# Tuning a minibinder against CadC

The starting design is a 76-residue minibinder that rests its first and third helices against CadC, the cadmium resistance transcriptional regulatory protein of Alkalihalophilus pseudofirmus. Every structure and binding effect here is computed, not measured.

Target sequence: MNKKDTCEIFCYDEEKVNRIQGDLKTIDIVSVAQMLKAIADENRAKITYALCQDEELCVCDIANIIGITVANASHHLRTLHKQGIVRYRKEGKLAFYSLDDEHIRQIMMIVLEHKKEVNVNV

Starting binder: SGKSPAEQEAEDRAFLRSLREEVREVLEEARGDDRAEAQRLLAEIEEALEDPNFTTERLARLDRPYQQLYYRLRAQ

This is the structural model for those sequences.
């Protein structure tokens, strides 16, 4: 690695830089970013949290919990479903949703715990 | 108590605009009868956005057929 800016050391740790650059070419980090953007909405974060508390909820109950219309809840749930955050099943005329897997619950709980620590220290 | 009629209308129109973008996205991948259905839904959504008297019930009638289309395209 040669000069790409004007400092005496172009690359502080060339082996680490090269390794991580290589990893970024093979890891689908764009898809990870898209998943996180889907949760970042206030209503979708509330929906994801509600699904962390129970194994499965119908769309009508989700709408009531969040305080939005069934159509609006369905729209948010499609956004979450597209990104693999929730899974869908139909029972008769009712649509039921759950978290796609345990990792989604773990991510949400870690973020909530982290926010708790930031608020206490501030 | 609760939301004013103006606040509710603003939320419904924001949702309707989001639904429009979702249908536009599906049009990029839909084919045959599914594409024709998506085109019809998009036209109805755009008409609803122009309607000063649009209602929350019309929103549900637009979302319901799109819900079926969405999961049909993702059924695998």

On binder helix 1, Phe15 lies against the target's Ala71, Asn72 and His75, while Glu22 and Glu25 form salt bridges with target Arg78 and Lys82, respectively. On binder helix 3, Asp63, Tyr66, Gln67, Tyr70 and Tyr71 gather around that same arginine, with Tyr71 also reaching the target's strands. Each mutant is built on, and compared with, the best design so far, called the template.

## 1. p.Arg74Asp

For CadC binding, p.Arg74Asp is predicted to be strongly favorable. The helix 3 arginine only grazes target His81 and Lys82, whereas aspartate hydrogen-bonds and packs with target Tyr88 on a strand. Binder Tyr71 also trades target His81 for Lys90 and Ala95. The new bond, plus a negative charge near target lysines, plausibly explains the gain. This mutant becomes the template.

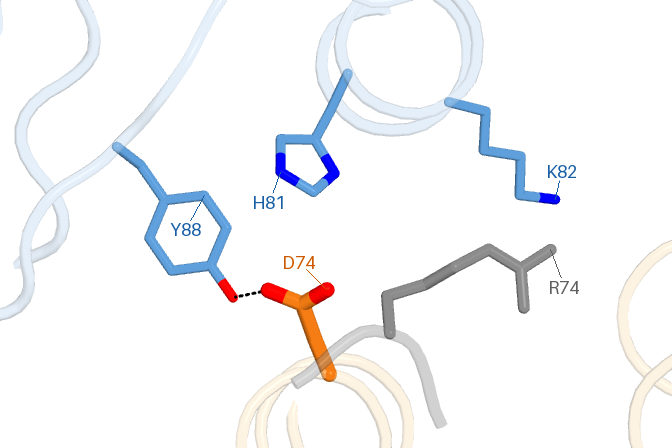
p.Arg74Asp, with the old side chain gray, the new one orange, and target His81, Lys82 and Tyr88 blue. Throughout, dashed lines are the polar contacts of just the one model drawn; the text counts only contacts that most of the models share.

## 2. p.Phe15Ile

In the binder, p.Phe15Ile is expected to raise affinity. Isoleucine on helix 1 keeps target Asn72 and His75 but gives up Ala71, which binder Leu59 now touches. Binder Glu22 loses its hydrogen bond to target His75 and gains packing against Arg78. A smaller hydrophobic group may let the helices settle better. The replacement is carried forward.

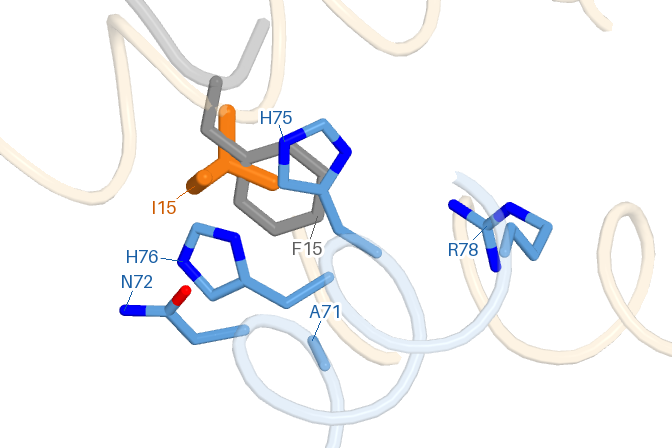
p.Phe15Ile beside target Ala71, Asn72 and His75.

## 3. p.Tyr66Phe

What p.Tyr66Phe does to predicted binding is essentially nothing. Either ring on helix 3 leans against target Arg78, suggesting that the hydroxyl is dispensable. The template keeps tyrosine.

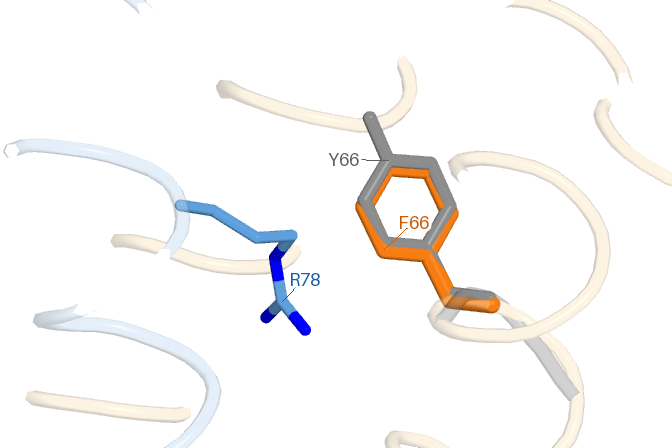
p.Tyr66Phe next to target Arg78.

## 4. p.Gln67Tyr

Against the template, p.Gln67Tyr is predicted to make a far poorer binder. Glutamine on helix 3 both hydrogen-bonds and packs with target Arg78. The mutant cannot be placed reliably, so its contacts are unknown, but a bulky ring probably fits badly where a slender amide sits. Glutamine stays.

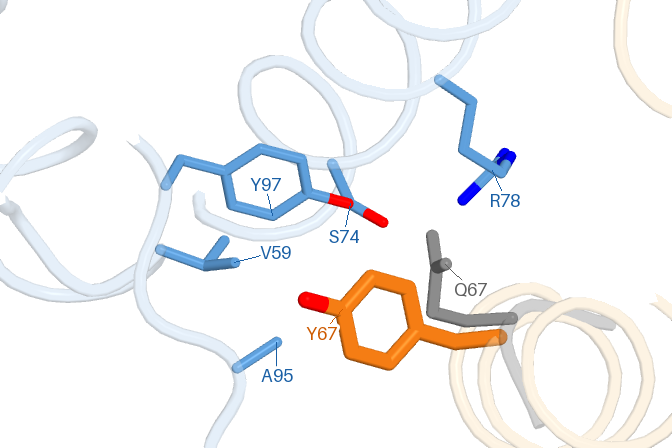
p.Gln67Tyr with target Ser74, Arg78 and Tyr97.

## 5. p.Ile15Asn

The modelled interaction loses strength with p.Ile15Asn. Asparagine makes a hydrogen bond to target Asn72 but forfeits isoleucine's packing against Asn72 and His75. A polar amide must shed water to enter an interface, and the bond apparently fails to repay both that cost and the lost packing. Isoleucine stays.

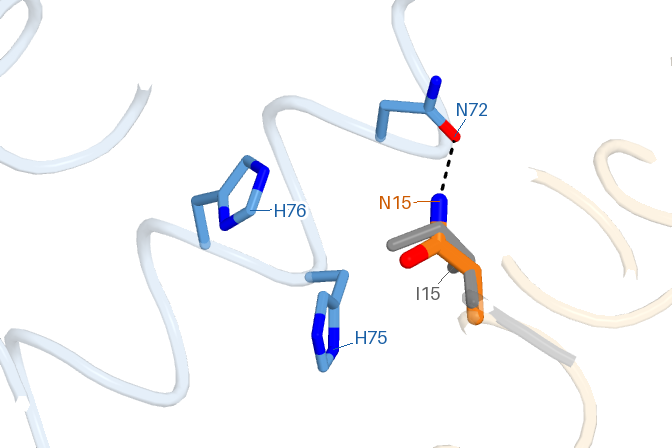
p.Ile15Asn facing target Asn72, His75 and His76.

## 6. p.Ser1Thr

Once p.Ser1Thr is in the sequence, computed affinity is about the same. Both residues touch target Gly67 from the binder's N-terminal loop, and threonine adds a hydrogen bond between the backbones. A chain end may be too mobile for that to matter. The replacement is not kept.

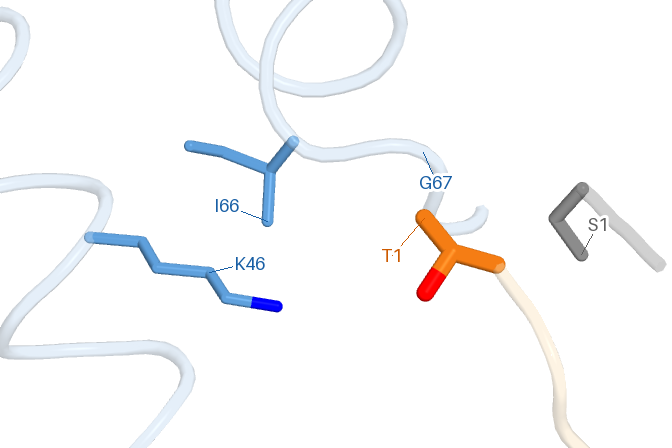
p.Ser1Thr near target Lys46, Ile66 and Gly67.

## 7. p.Tyr70Gln

The prediction for p.Tyr70Gln is strongly unfavorable. This helix 3 tyrosine spans target Arg78, His81 and Lys82 and hydrogen-bonds to the histidine. With glutamine, no trustworthy complex emerges. An amide can still make hydrogen bonds, so the broad ring and its reach are the likely losses. The template stands.

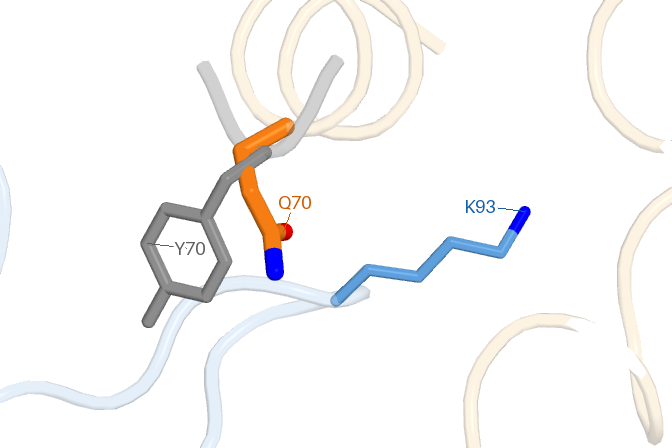
p.Tyr70Gln, with the old binder laid onto the new pose and target Lys93 drawn.

## 8. p.Asp74Met

Putting p.Asp74Met in the binder is expected to lower affinity sharply. Methionine is longer, uncharged and ill suited to reproduce aspartate's hydrogen bond with target Tyr88. That may be the cause, though the mutant's position on CadC is too uncertain to read contacts from. Aspartate stays.

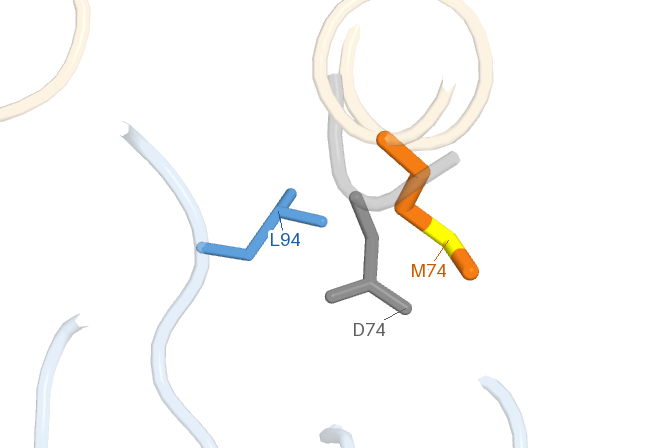
p.Asp74Met near target Leu94, with the old binder superimposed on the new pose.

## 9. p.Asp74Asn

What p.Asp74Asn does to modelled binding is reduce it greatly. Again there is no dependable pose. Asparagine is close to aspartate in size and could in principle bond to target Tyr88, so this result, together with arginine and methionine, points to a need for the charged carboxylate. The mutant is dropped.

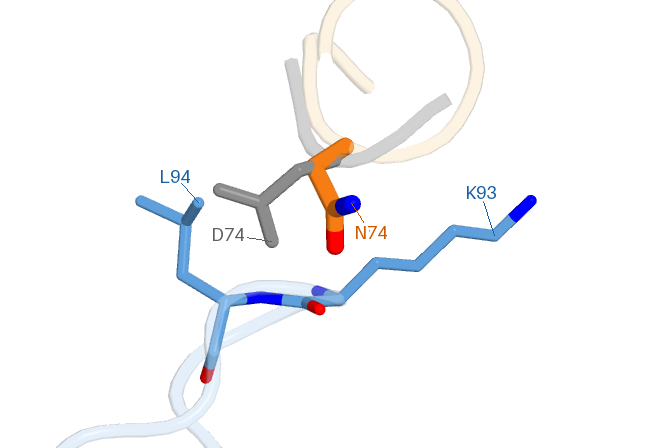
p.Asp74Asn near target Lys93 and Leu94, with the old binder overlaid on the new pose.

## 10. p.Arg64Phe

Relative to the template, p.Arg64Phe is predicted to leave binding much as it is. Although this position is on helix 3, neither side chain holds a lasting contact with CadC, which probably explains why so different a residue is tolerated. Arginine is retained.

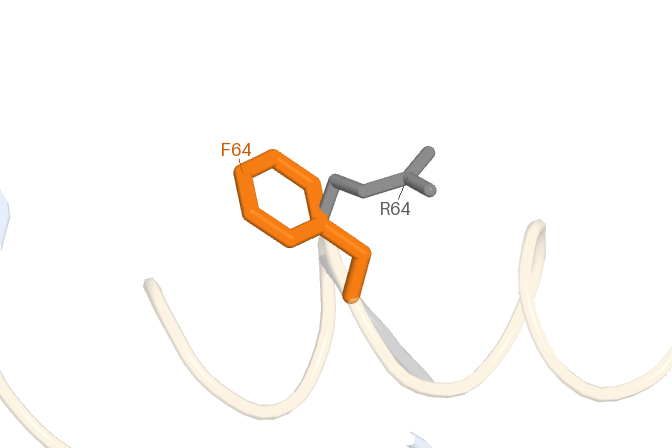
p.Arg64Phe, with no target residue close enough to draw.

## 11. p.Ile15Val

The computed interaction keeps its strength with p.Ile15Val. Valine is a carbon shorter yet still nestles against target Asn72 and His75. With phenylalanine and asparagine both faring worse than isoleucine, the site seems to prefer a compact, branched hydrophobe. The template keeps isoleucine.

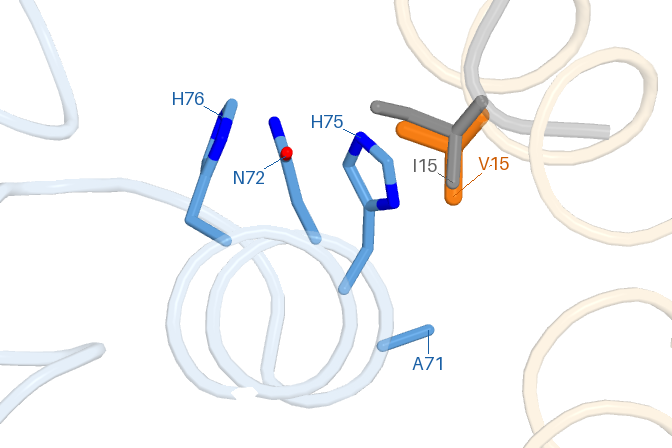
p.Ile15Val alongside target Ala71, Asn72, His75 and His76.

## 12. p.Ala60Glu

With p.Ala60Glu in place, expected affinity is essentially unchanged. Alanine on helix 3 just brushes target Ala71, while glutamate packs against target Val70 and Ala71 and hydrogen-bonds to their backbone. The cost of dehydrating and ordering a flexible, charged side chain may cancel those additions. Alanine stays.

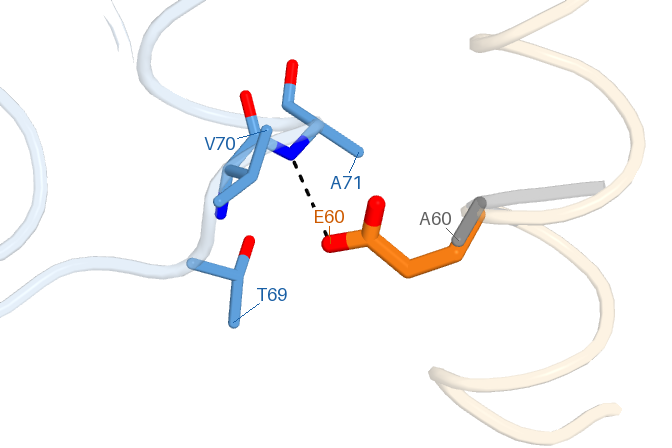
p.Ala60Glu by target Thr69, Val70 and Ala71.

## 13. p.Glu28Arg

For binding to CadC, p.Glu28Arg is computed to be slightly favorable. Neither residue at this helix 1 position touches the target consistently, so the contacts do not explain the small gain. This mutant becomes the template.

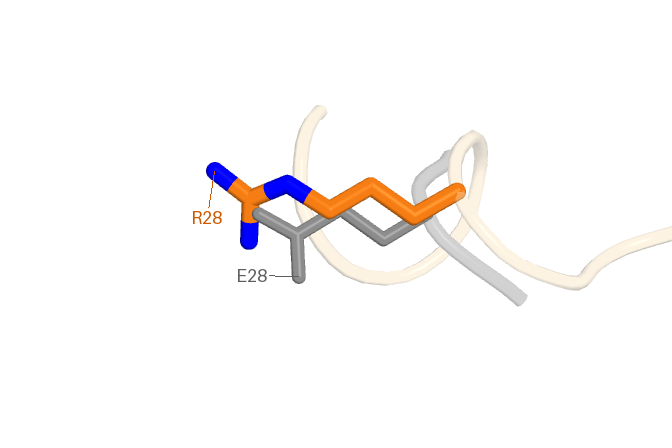
p.Glu28Arg, with no target residue near enough to show.

## 14. p.Asp63His

In the binder, p.Asp63His is expected to lower affinity. Aspartate on helix 3 touches target Ala71 and forms a salt bridge with Arg78. Histidine packs against target Val70, Ala71 and Ser74 and hydrogen-bonds to the serine, but lets go of the arginine. Binder Glu11, Thr56 and Tyr70 also lose contacts. Releasing target Arg78 probably outweighs the new packing, and aspartate stays.

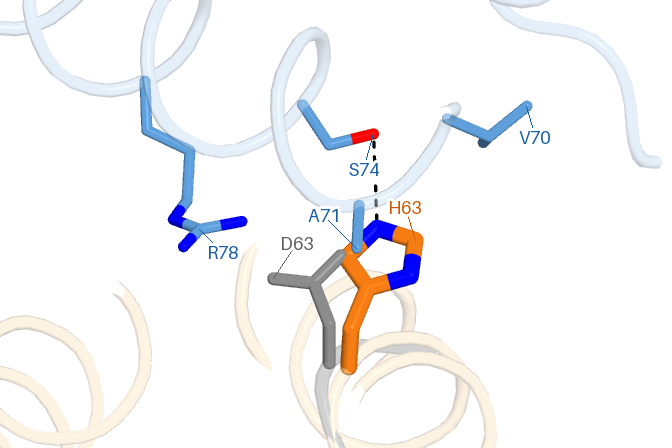
p.Asp63His among target Val70, Ala71, Ser74 and Arg78.

## 15. p.Asp63Asn

What p.Asp63Asn does to predicted binding is next to nothing. Asparagine still touches target Ala71 and replaces the salt bridge with hydrogen bonds to target Arg78 and Ser74. Set beside histidine, this suggests that a polar link to the arginine matters more here than a formal charge. The template is unchanged.

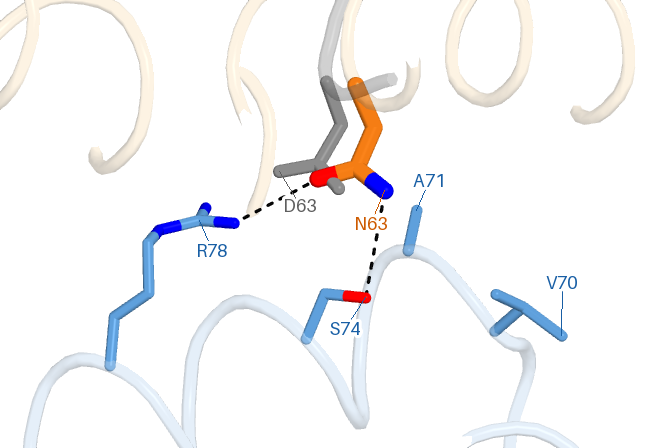
p.Asp63Asn with target Val70, Ala71, Ser74 and Arg78.

## 16. p.Tyr71Trp

Against the template, p.Tyr71Trp is predicted to give a comparable binder. Tryptophan on helix 3 covers target Tyr88, Lys90 and Ala95 as tyrosine does, but lacks the hydrogen bond to target Tyr97. Aromatic packing on the strands appears to be the main job here. Tyrosine is retained.

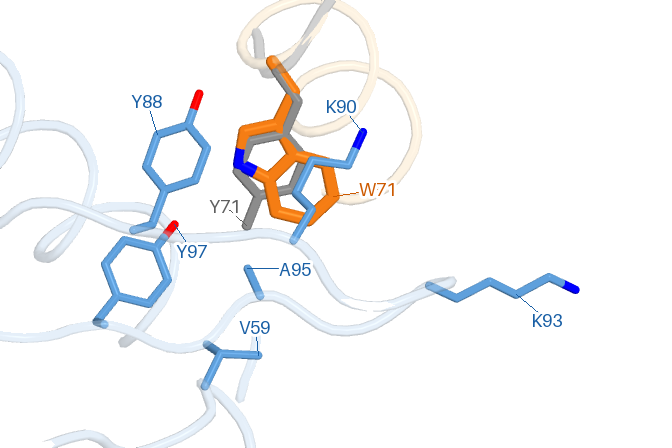
p.Tyr71Trp against target Tyr88, Lys90, Ala95 and Tyr97.

## The final design and what CadC wants

The best design carries p.Arg74Asp + p.Phe15Ile + p.Glu28Arg. It is predicted to bind far better than the start, with a confidently modelled interface.

Final binder: SGKSPAEQEAEDRAILRSLREEVREVLREARGDDRAEAQRLLAEIEEALEDPNFTTERLARLDRPYQQLYYRLDAQ

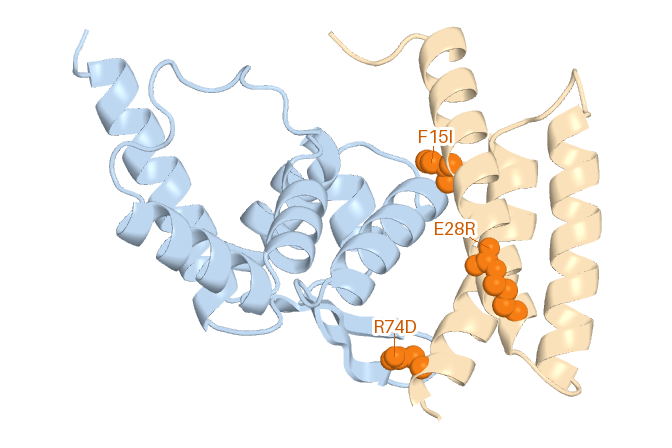
The final complex, with the target pale blue, the binder pale orange and the side chains that differ from the start as orange spheres.

The predictions favor a binder that surrounds target Arg78 and extends onto the neighboring strands. Around the arginine, they favor a short polar partner at binder position 63 (aspartate or asparagine), glutamine at 67 and tyrosine at 70, accompanied by Glu22 and either tested ring at 66. On the strands, they favor aspartate at binder position 74, facing target Tyr88, and accept tyrosine or tryptophan at 71. On helix 1, they favor isoleucine or valine at 15, against target Asn72 and His75.

The binder residues to avoid are arginine, methionine or asparagine at 74, tyrosine at 67, glutamine at 70, histidine at 63, and phenylalanine or asparagine at 15. Extra hydrogen bonds from positions 1 and 60 bring no clear predicted benefit, so the fit and chemistry of the central side chains come first.